# Substitutions in a nanobody directed at a SiaC family protein

The target was a SiaC family regulatory phosphoprotein domain-containing protein from a Flavobacteriales bacterium.

Target sequence: MQPFELTPTAKTPRVLLDPGRGVLELSGSSIHENADRFFRPLFDQVRAYLTAPQRTTTVRIELEYFNSSSAKYLLDLLRIVDDGHTGGLTSATLEWAYRADDLDMREAGEDFRGLLDMPVRLVQRRS

Starting nanobody, numbered sequentially along the chain: QVQLVQSGGGLVQAGGSLRLSCAASVRTFRHYFVGWYRQAPGKQRELVADIFLGSFTNYADSGKGRFTISRDNAKNTVYLQMNRLKPEDTAVYYCHATGLFNSDDEAWGQGTQVTVSS

Structure prediction before any mutation:
Amino acid sequence: MQPFELTPTAKTPRVLLDPGRGVLELSGSSIHENADRFFRPLFDQVRAYLTAPQRTTTVRIELEYFNSSSAKYLLDLLRIVDDGHTGGLTSATLEWAYRADDLDMREAGEDFRGLLDMPVRLVQRRS
Amino acid sequence: QVQLVQSGGGLVQAGGSLRLSCAASVRTFRHYFVGWYRQAPGKQRELVADIFLGSFTNYADSGKGRFTISRDNAKNTVYLQMNRLKPEDTAVYYCHATGLFNSDDEAWGQGTQVTVSS
Repeated sequence: MQPFELTPTAKTPRVLLDPGRGVLELSGSSIHENADRFFRPLFDQVRAYLTAPQRTTTVRIELEYFNSSSAKYLLDLLRIVDDGHTGGLTSATLEWAYRADDLDMREAGEDFRGLLDMPVRLVQRRS
Repeated sequence: QVQLVQSGGGLVQAGGSLRLSCAASVRTFRHYFVGWYRQAPGKQRELVADIFLGSFTNYADSGKGRFTISRDNAKNTVYLQMNRLKPEDTAVYYCHATGLFNSDDEAWGQGTQVTVSS
């Protein structure tokens, strides 16, 4: 399986799925109106990775902002990985990054932790 | 199943303000995706603002800078503060909520009329 990568725009995040390392990274912002069109190909790629995953999988979420439309799809994305974790396919961890001055993003990470079975690490970014 | 009761609205002069309220029947309203929509006569229902996880907000261009969505988790209530109202804001306003864990747990409020006279 080849790495899957999306270049960021002002309204869509950067994506890297590296199947050789078992790493899924999202960074930037997710404020686009058609979140379904953006996330659907990514769901397919993550499902494909989980047919032959690495022993460990790390999801890194490093979003500066996301709108409520994106939030539902972000939860759905994380649940695909979480199902692989609870099903014993891979040992997954979510790393949720936030800036020290962004209490809303930190609290969003706490909310996602309460919704997932895989371990969630809240990671403070320096800048 | 979530149930929503709206209050606020009414008739106001252009430039005035109104606050709409949407109260929910559930304990964990912060775990619902909540939005305000409006529908003018002969037009399609359109999003005005929404709120997720207590503090993440999004605004339609038509009300950006004038409208503020907020949440009071202790009262299980979401508000829409509308300032500097214009005649084109005249519509029936609806709140809508969908459960994050159960998309079948969905409801619309009963609607409230907002009328802005010039």

All structures and binding outcomes described here were computed, and none was measured.

## Round 1: Ser55Ile

The model suggested that Ser55Ile, in the binder's CDR2, left affinity for the target far higher than before. The starting nanobody had no reliable docked arrangement, whereas the variant settled with Ile55 against Asp104, Met105 and Ala108 on a target helix. A branched hydrocarbon can cover such a patch as a small, polar serine cannot, and probably gave the loop an anchor. This variant became the current lead.

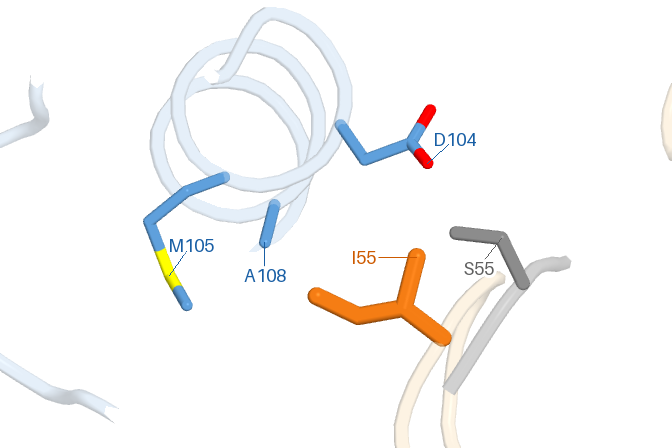
Ser55Ile beside target Asp104, Met105 and Ala108, with the old side chain gray, the new one orange and target residues blue. Each close-up shows one of several predicted models, with close polar atoms joined by dashes; the discussion ignores those that don't recur across predictions.

## Round 2: Leu53Ile

Leu53Ile was predicted to have essentially no effect on binding. Leucine had rested against target Asp111, Phe112 and Leu115; isoleucine kept Asp111 and exchanged the other two for Ala108. The isomers branch at different carbons, and apparently offered comparable nonpolar cover on different parts of the helix. The lead retained Leu53.

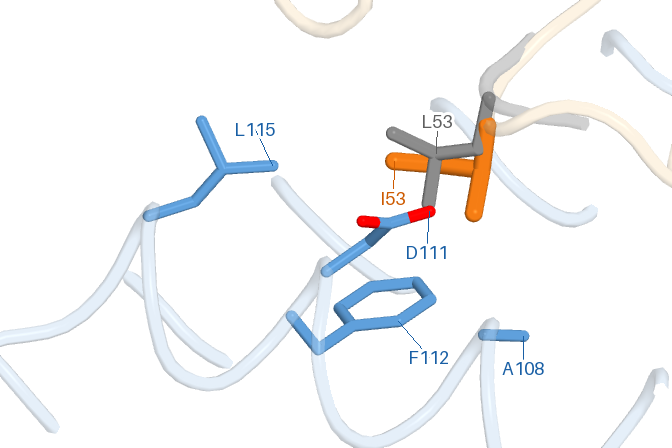
Leu53Ile with target Ala108, Asp111, Phe112 and Leu115.

## Round 3: Leu53Phe + Asn58Thr

The Leu53Phe + Asn58Thr variant was predicted to engage the target more strongly than the current lead did. Phe53 met the same target residues as leucine, Asp111, Phe112 and Leu115, with a broader face. Where Asn58 had only grazed target Ser68, Thr58 hydrogen-bonded to both its side chain and its backbone.

These changes seemingly outweighed the loss of contacts from binder Phe56, Leu100 and Phe101 to target Phe112, Lys72 and Arg79, respectively. Neither substitution could be credited alone, and both were carried forward.

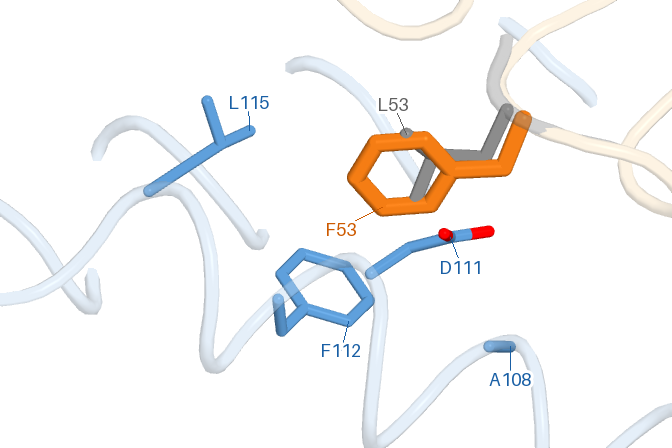
Leu53Phe with target Ala108, Asp111, Phe112 and Leu115.

## Round 4: Phe53Gln

The model suggested that Phe53Gln left affinity far lower than before. Glutamine hydrogen-bonded to target Asp111 and touched Glu107, but abandoned Phe112 and Leu115. Contacts shifted elsewhere too: binder His31 lost target Leu115, while new backbone hydrogen bonds formed with target Ser68 and Tyr65. The added polar bonds evidently did not repay the loss of nonpolar packing, and Phe53 stayed.

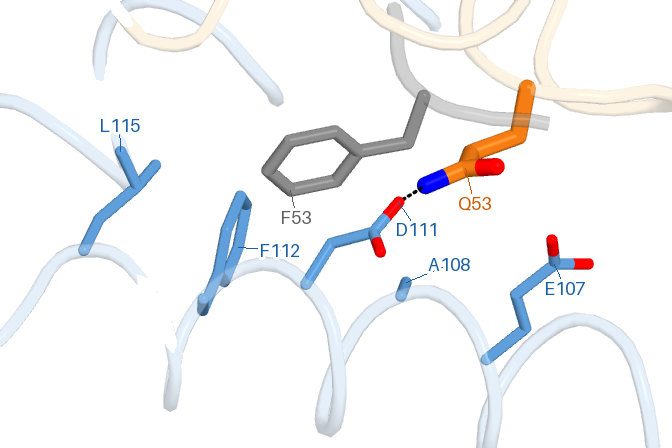
Phe53Gln with target Glu107, Ala108, Asp111, Phe112 and Leu115.

## Round 5: Leu100Lys

Leu100Lys, in CDR3, was predicted to weaken binding greatly. Leucine had lain against target Leu75 and Leu115, with its backbone hydrogen-bonded to Arg79. Lysine gave these up for contact with target Lys72 and a salt bridge to Asp76, and binder Phe33 and Phe52 also lost some packing. An exposed ion pair competes with water, which may explain why it was a poor exchange for a cluster of leucines. The substitution was discarded.

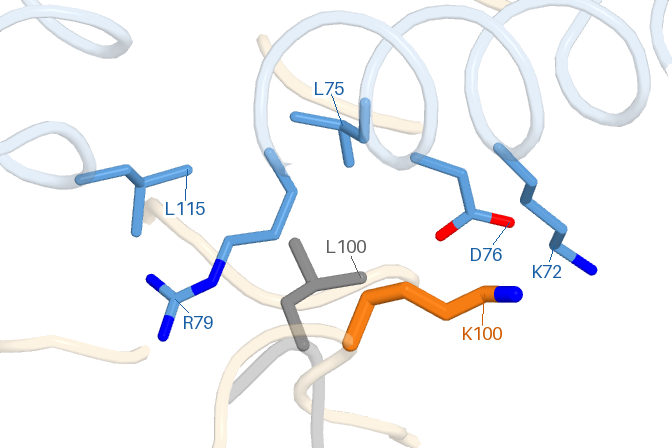
Leu100Lys with target Lys72, Leu75, Asp76, Arg79 and Leu115.

## Round 6: Phe33Tyr + Phe56Val

The Phe33Tyr + Phe56Val variant was predicted to engage the target far less strongly than the current lead did, and no dependable complex emerged. In the lead, Phe33 of CDR1 touched target Ser68 and Lys72, while Phe56 occupied a largely nonpolar site formed by target Leu63, Phe66, Ala71, Met105 and Ala108. Valine was probably too small to span that site, although this round could not separate its effect from the tyrosine's. Both phenylalanines were kept.

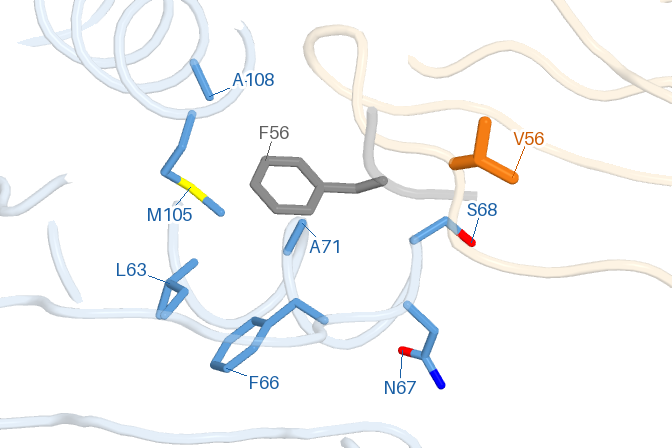
Phe56Val, laid onto the earlier design's pose, with target Leu63, Phe66, Asn67, Ser68, Ala71, Met105 and Ala108.

## Round 7: Ile55Val + Phe101Lys

The model suggested that Ile55Val + Phe101Lys left affinity much lower than before. Valine, one carbon shorter than isoleucine, still reached target Asp104 but no longer Met105 or Ala108, and neighboring binder Phe56 lost target Leu63. Lys101 preserved phenylalanine's contact with target Leu115, though it brought a charge to that nonpolar residue. Either change could have been costly, and neither was adopted.

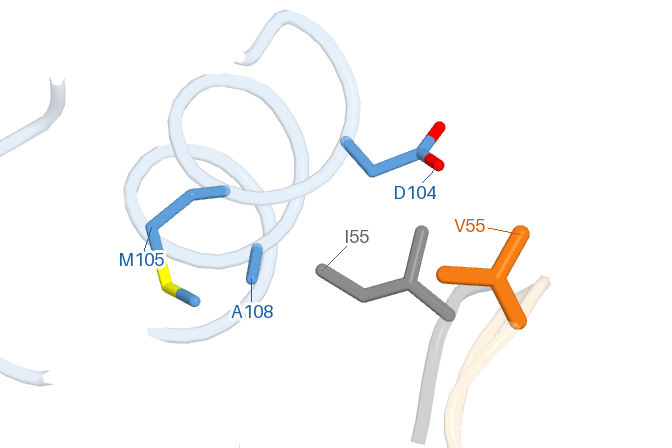
Ile55Val with target Asp104, Met105 and Ala108.

## Round 8: Phe53Tyr + Thr58Ile

Phe53Tyr + Thr58Ile was predicted to weaken binding severely, leaving the nanobody without a convincing placement. The pair added a hydroxyl to the ring that had faced target Asp111, Phe112 and Leu115, and removed the hydroxyl with which Thr58 could bond to target Ser68. Both were plausible liabilities, but their shares could not be assigned. The lead was unchanged.

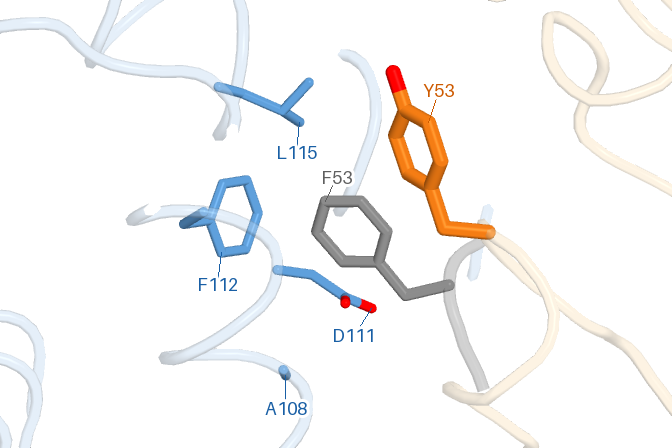
Phe53Tyr with target Ala108, Asp111, Phe112 and Leu115.

## Round 9: Arg30Ile

The Arg30Ile variant was predicted to engage the target about as strongly as the current lead did. In CDR1, a salt bridge to target Asp111 gave way to simple packing against the same residue. Binder Leu100 lost its contacts with target Arg79 and Leu115, while binder Phe101 picked up Arg79. The salt bridge thus appeared replaceable, but with no advantage in replacing it, Arg30 remained.

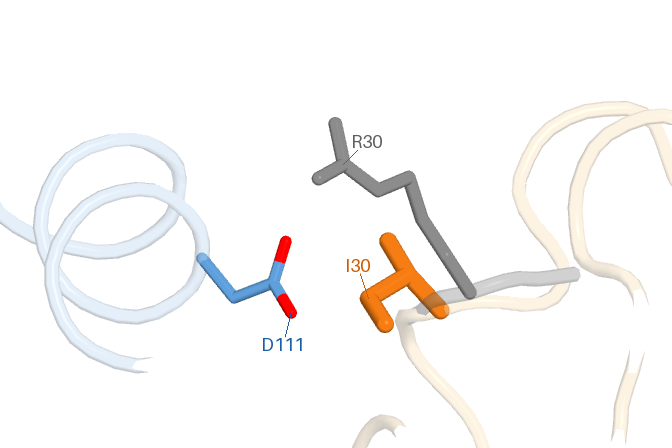
Arg30Ile beside target Asp111.

## Round 10: Arg30Phe + Phe101Met

The model suggested that Arg30Phe + Phe101Met left affinity roughly where it was. Phe30 leaned on target Asp111 in place of the salt bridge, and the flexible Met101 kept target Leu115 while also reaching Arg79. Elsewhere, binder Phe56 gained target Phe112, and binder Ile55 and Leu100 shed contacts. Gains and losses may have balanced, and the pair was not carried forward.

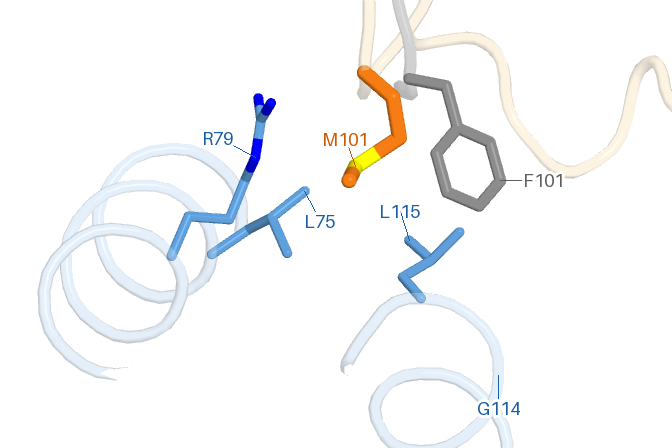
Phe101Met with target Leu75, Arg79, Gly114 and Leu115.

## Round 11: Arg30Asn + Ile55Tyr

Arg30Asn + Ile55Tyr was predicted to weaken binding sharply. Asn30 lost the bridge to target Asp111 and found no lasting partner. Tyr55 lay against target Glu107, away from the Asp104, Met105 and Ala108 patch that isoleucine had covered, and binder Phe56 lost target Leu63. The ring may have been too bulky for that patch, but the accompanying change at position 30 left the cause uncertain. Both substitutions were dropped.

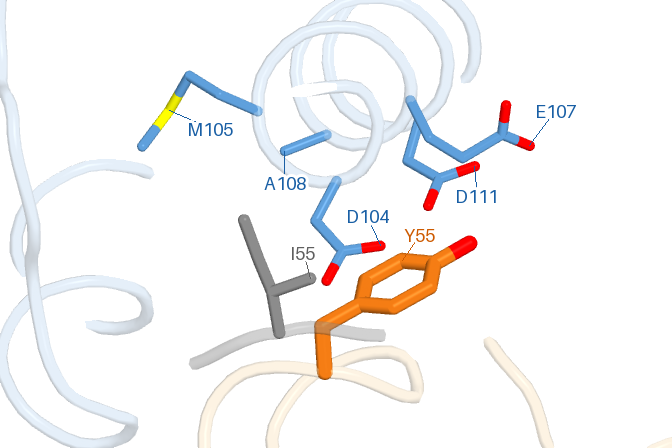
Ile55Tyr with target Asp104, Met105, Glu107, Ala108 and Asp111.

## Round 12: Thr58Leu

The Thr58Leu variant was predicted to engage the target far less strongly than the current lead did, with no well-defined complex. Leucine is larger than threonine and has no hydroxyl to sustain the hydrogen bonds to target Ser68. This single substitution pointed to a need for a small polar group here, and suggested that Ile58 had contributed to the decline in round 8. Thr58 was retained.

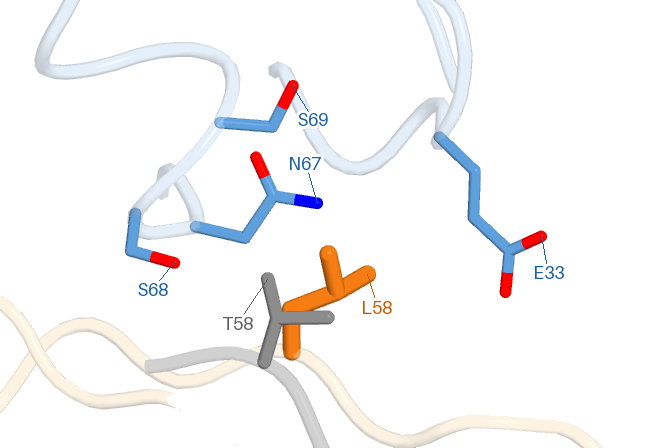
Thr58Leu with target Glu33, Asn67, Ser68 and Ser69.

## Round 13: Phe33Tyr

The model suggested that Phe33Tyr left affinity lower than before. Tyrosine still touched target Ser68 but lost Lys72, so its hydroxyl may have displaced the ring without earning a hydrogen bond. The decline was smaller than in round 6, implying that Phe56Val had added to the damage there. The lead kept Phe33.

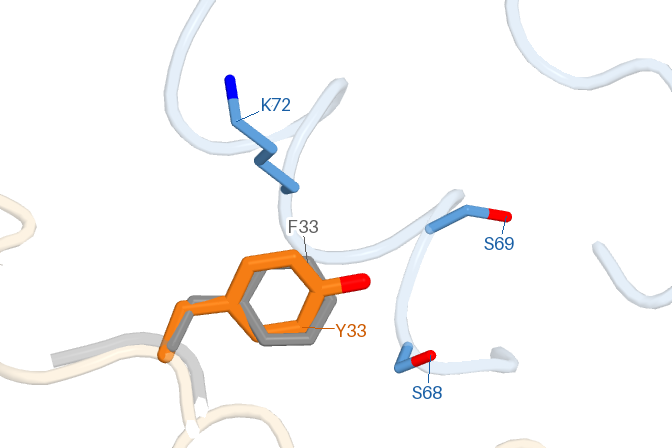
Phe33Tyr with target Ser68, Ser69 and Lys72.

## Round 14: Arg30Ser + Thr58Asp

Arg30Ser + Thr58Asp was predicted to weaken binding greatly. Ser30 made no steady replacement for the salt bridge to target Asp111, and Asp58 merely brushed target Asn67 and Ser68. A carboxylate cannot donate a hydrogen bond as threonine does and is costly to remove from water, so polarity alone was probably insufficient at position 58. The loss at position 30 may also have counted, and neither change was kept.

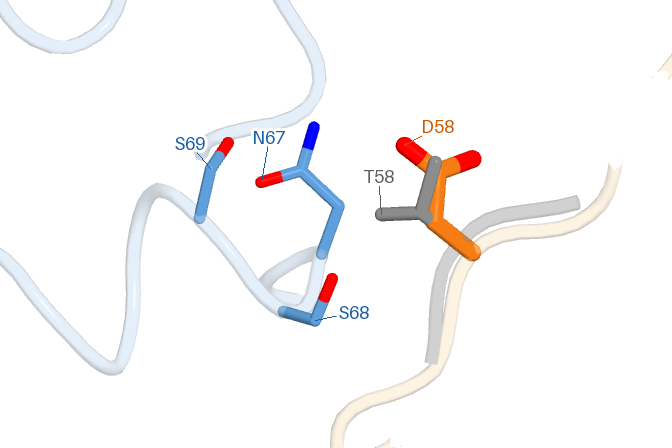
Thr58Asp with target Asn67, Ser68 and Ser69.

## Round 15: Phe52Met

The Phe52Met variant was predicted to engage the target more strongly than the current lead did. Methionine preserved the ring's contacts with target Ala71, Lys72, Leu75 and Phe112, relinquishing only Ser68. At the same time, binder Phe56 regained target Phe112 and binder Leu100 regained target Lys72. A slimmer, flexible side chain perhaps filled the space between the target's helices while letting its neighbors settle closer. This variant became the current lead.

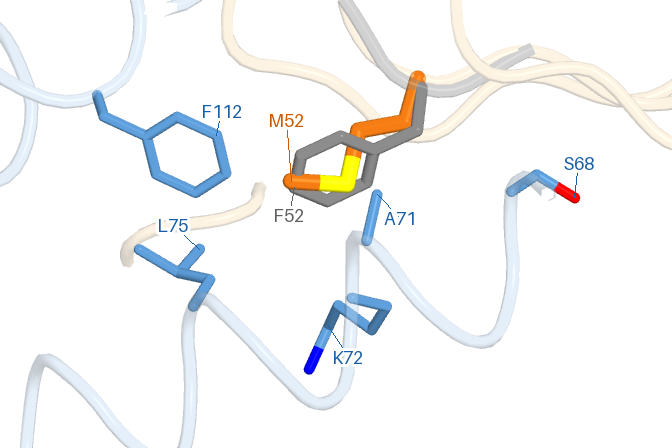
Phe52Met with target Ser68, Ala71, Lys72, Leu75 and Phe112.

## Round 16: Asp50Asn + Thr58Ser

The model suggested that Asp50Asn + Thr58Ser left affinity lower than before. Ser58 reproduced threonine's hydrogen bonds to target Ser68, whereas Asn50 lost the bond that aspartate had made to that residue and kept only a glancing contact. The contacts pointed toward position 50, since an amide is a weaker acceptor than a carboxylate, but the missing threonine methyl could also have mattered. The lead kept Asp50 and Thr58.

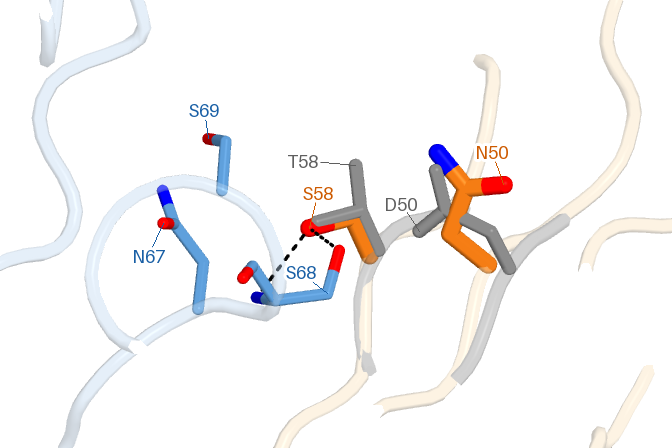
Asp50Asn + Thr58Ser with target Asn67, Ser68 and Ser69.

## Round 17: Phe56Tyr

Phe56Tyr was predicted to weaken binding greatly. Tyrosine hydrogen-bonded to the backbone of target Asp104 and still touched Phe66 and Ala108, but lost Leu63, Ala71 and Phe112. Binder Met52 lost target Phe112 as well, and binder Ile55 lost target Met105 and Ala108. Satisfying the hydroxyl seemingly drew the ring out of its nonpolar site and disturbed the loop, a cost that new polar contacts from binder Arg30 and Thr58 did not offset. Phe56 stayed.

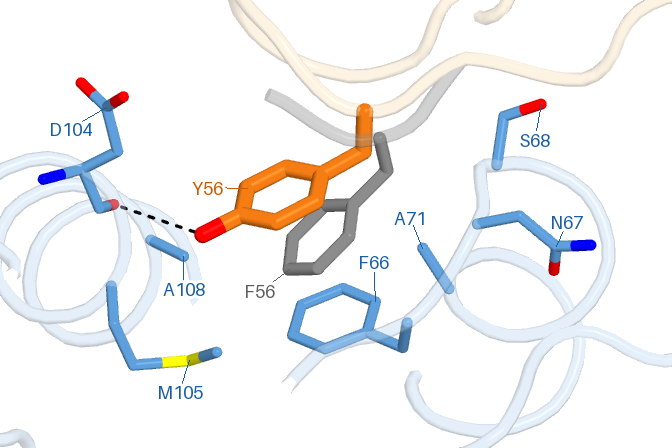
Phe56Tyr with target Phe66, Asn67, Ser68, Ala71, Asp104, Met105 and Ala108.

## The resulting design

The best design overall was the lead from round 15, carrying Phe52Met + Leu53Phe + Ser55Ile + Asn58Thr. It had a confidently modelled interface and was predicted to bind far more strongly than the starting nanobody.

Final sequence: QVQLVQSGGGLVQAGGSLRLSCAASVRTFRHYFVGWYRQAPGKQRELVADIMFGIFTTYADSGKGRFTISRDNAKNTVYLQMNRLKPEDTAVYYCHATGLFNSDDEAWGQGTQVTVSS

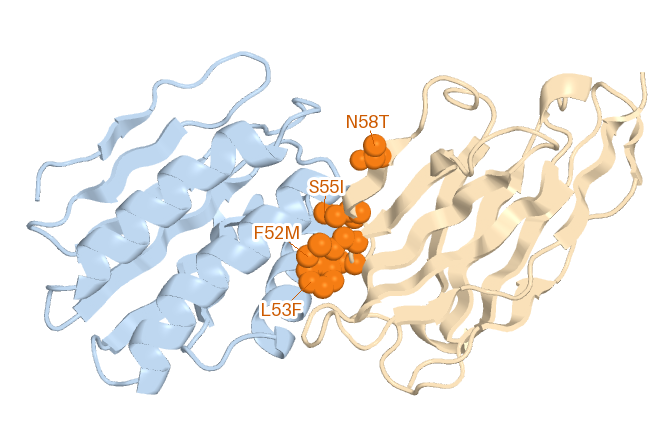
The whole final complex, with the target pale blue, the binder pale orange and side chains that differ from the start as orange spheres.

## What the target asked of a binder

The predictions favored a nonpolar CDR2 surface of closely matched shape. Binder position 52 did better with flexible methionine than with phenylalanine against target Ala71, Lys72, Leu75 and Phe112. Position 53 suited a hydrophobic residue near target Asp111, position 55 an isoleucine on target Asp104, Met105 and Ala108, and position 56 a phenylalanine reaching target Leu63 and Phe66. On the flanks, the models preferred binder Phe33 against target Lys72 and binder Leu100 against target Leu75 and Leu115.

The favored polar contacts centered on target Ser68, held by the binder's Asp50 carboxylate, Thr57 backbone and small Thr58 hydroxyl. Binder positions 30 and 101 appeared more permissive, accepting other sizeable nonpolar residues without a predicted gain.

The predictions disfavored tyrosine at binder positions 33 and 56, glutamine at 53, lysine at 100 and leucine at 58. Above all, they argued against buying a hydrogen bond or salt bridge at the expense of established nonpolar packing.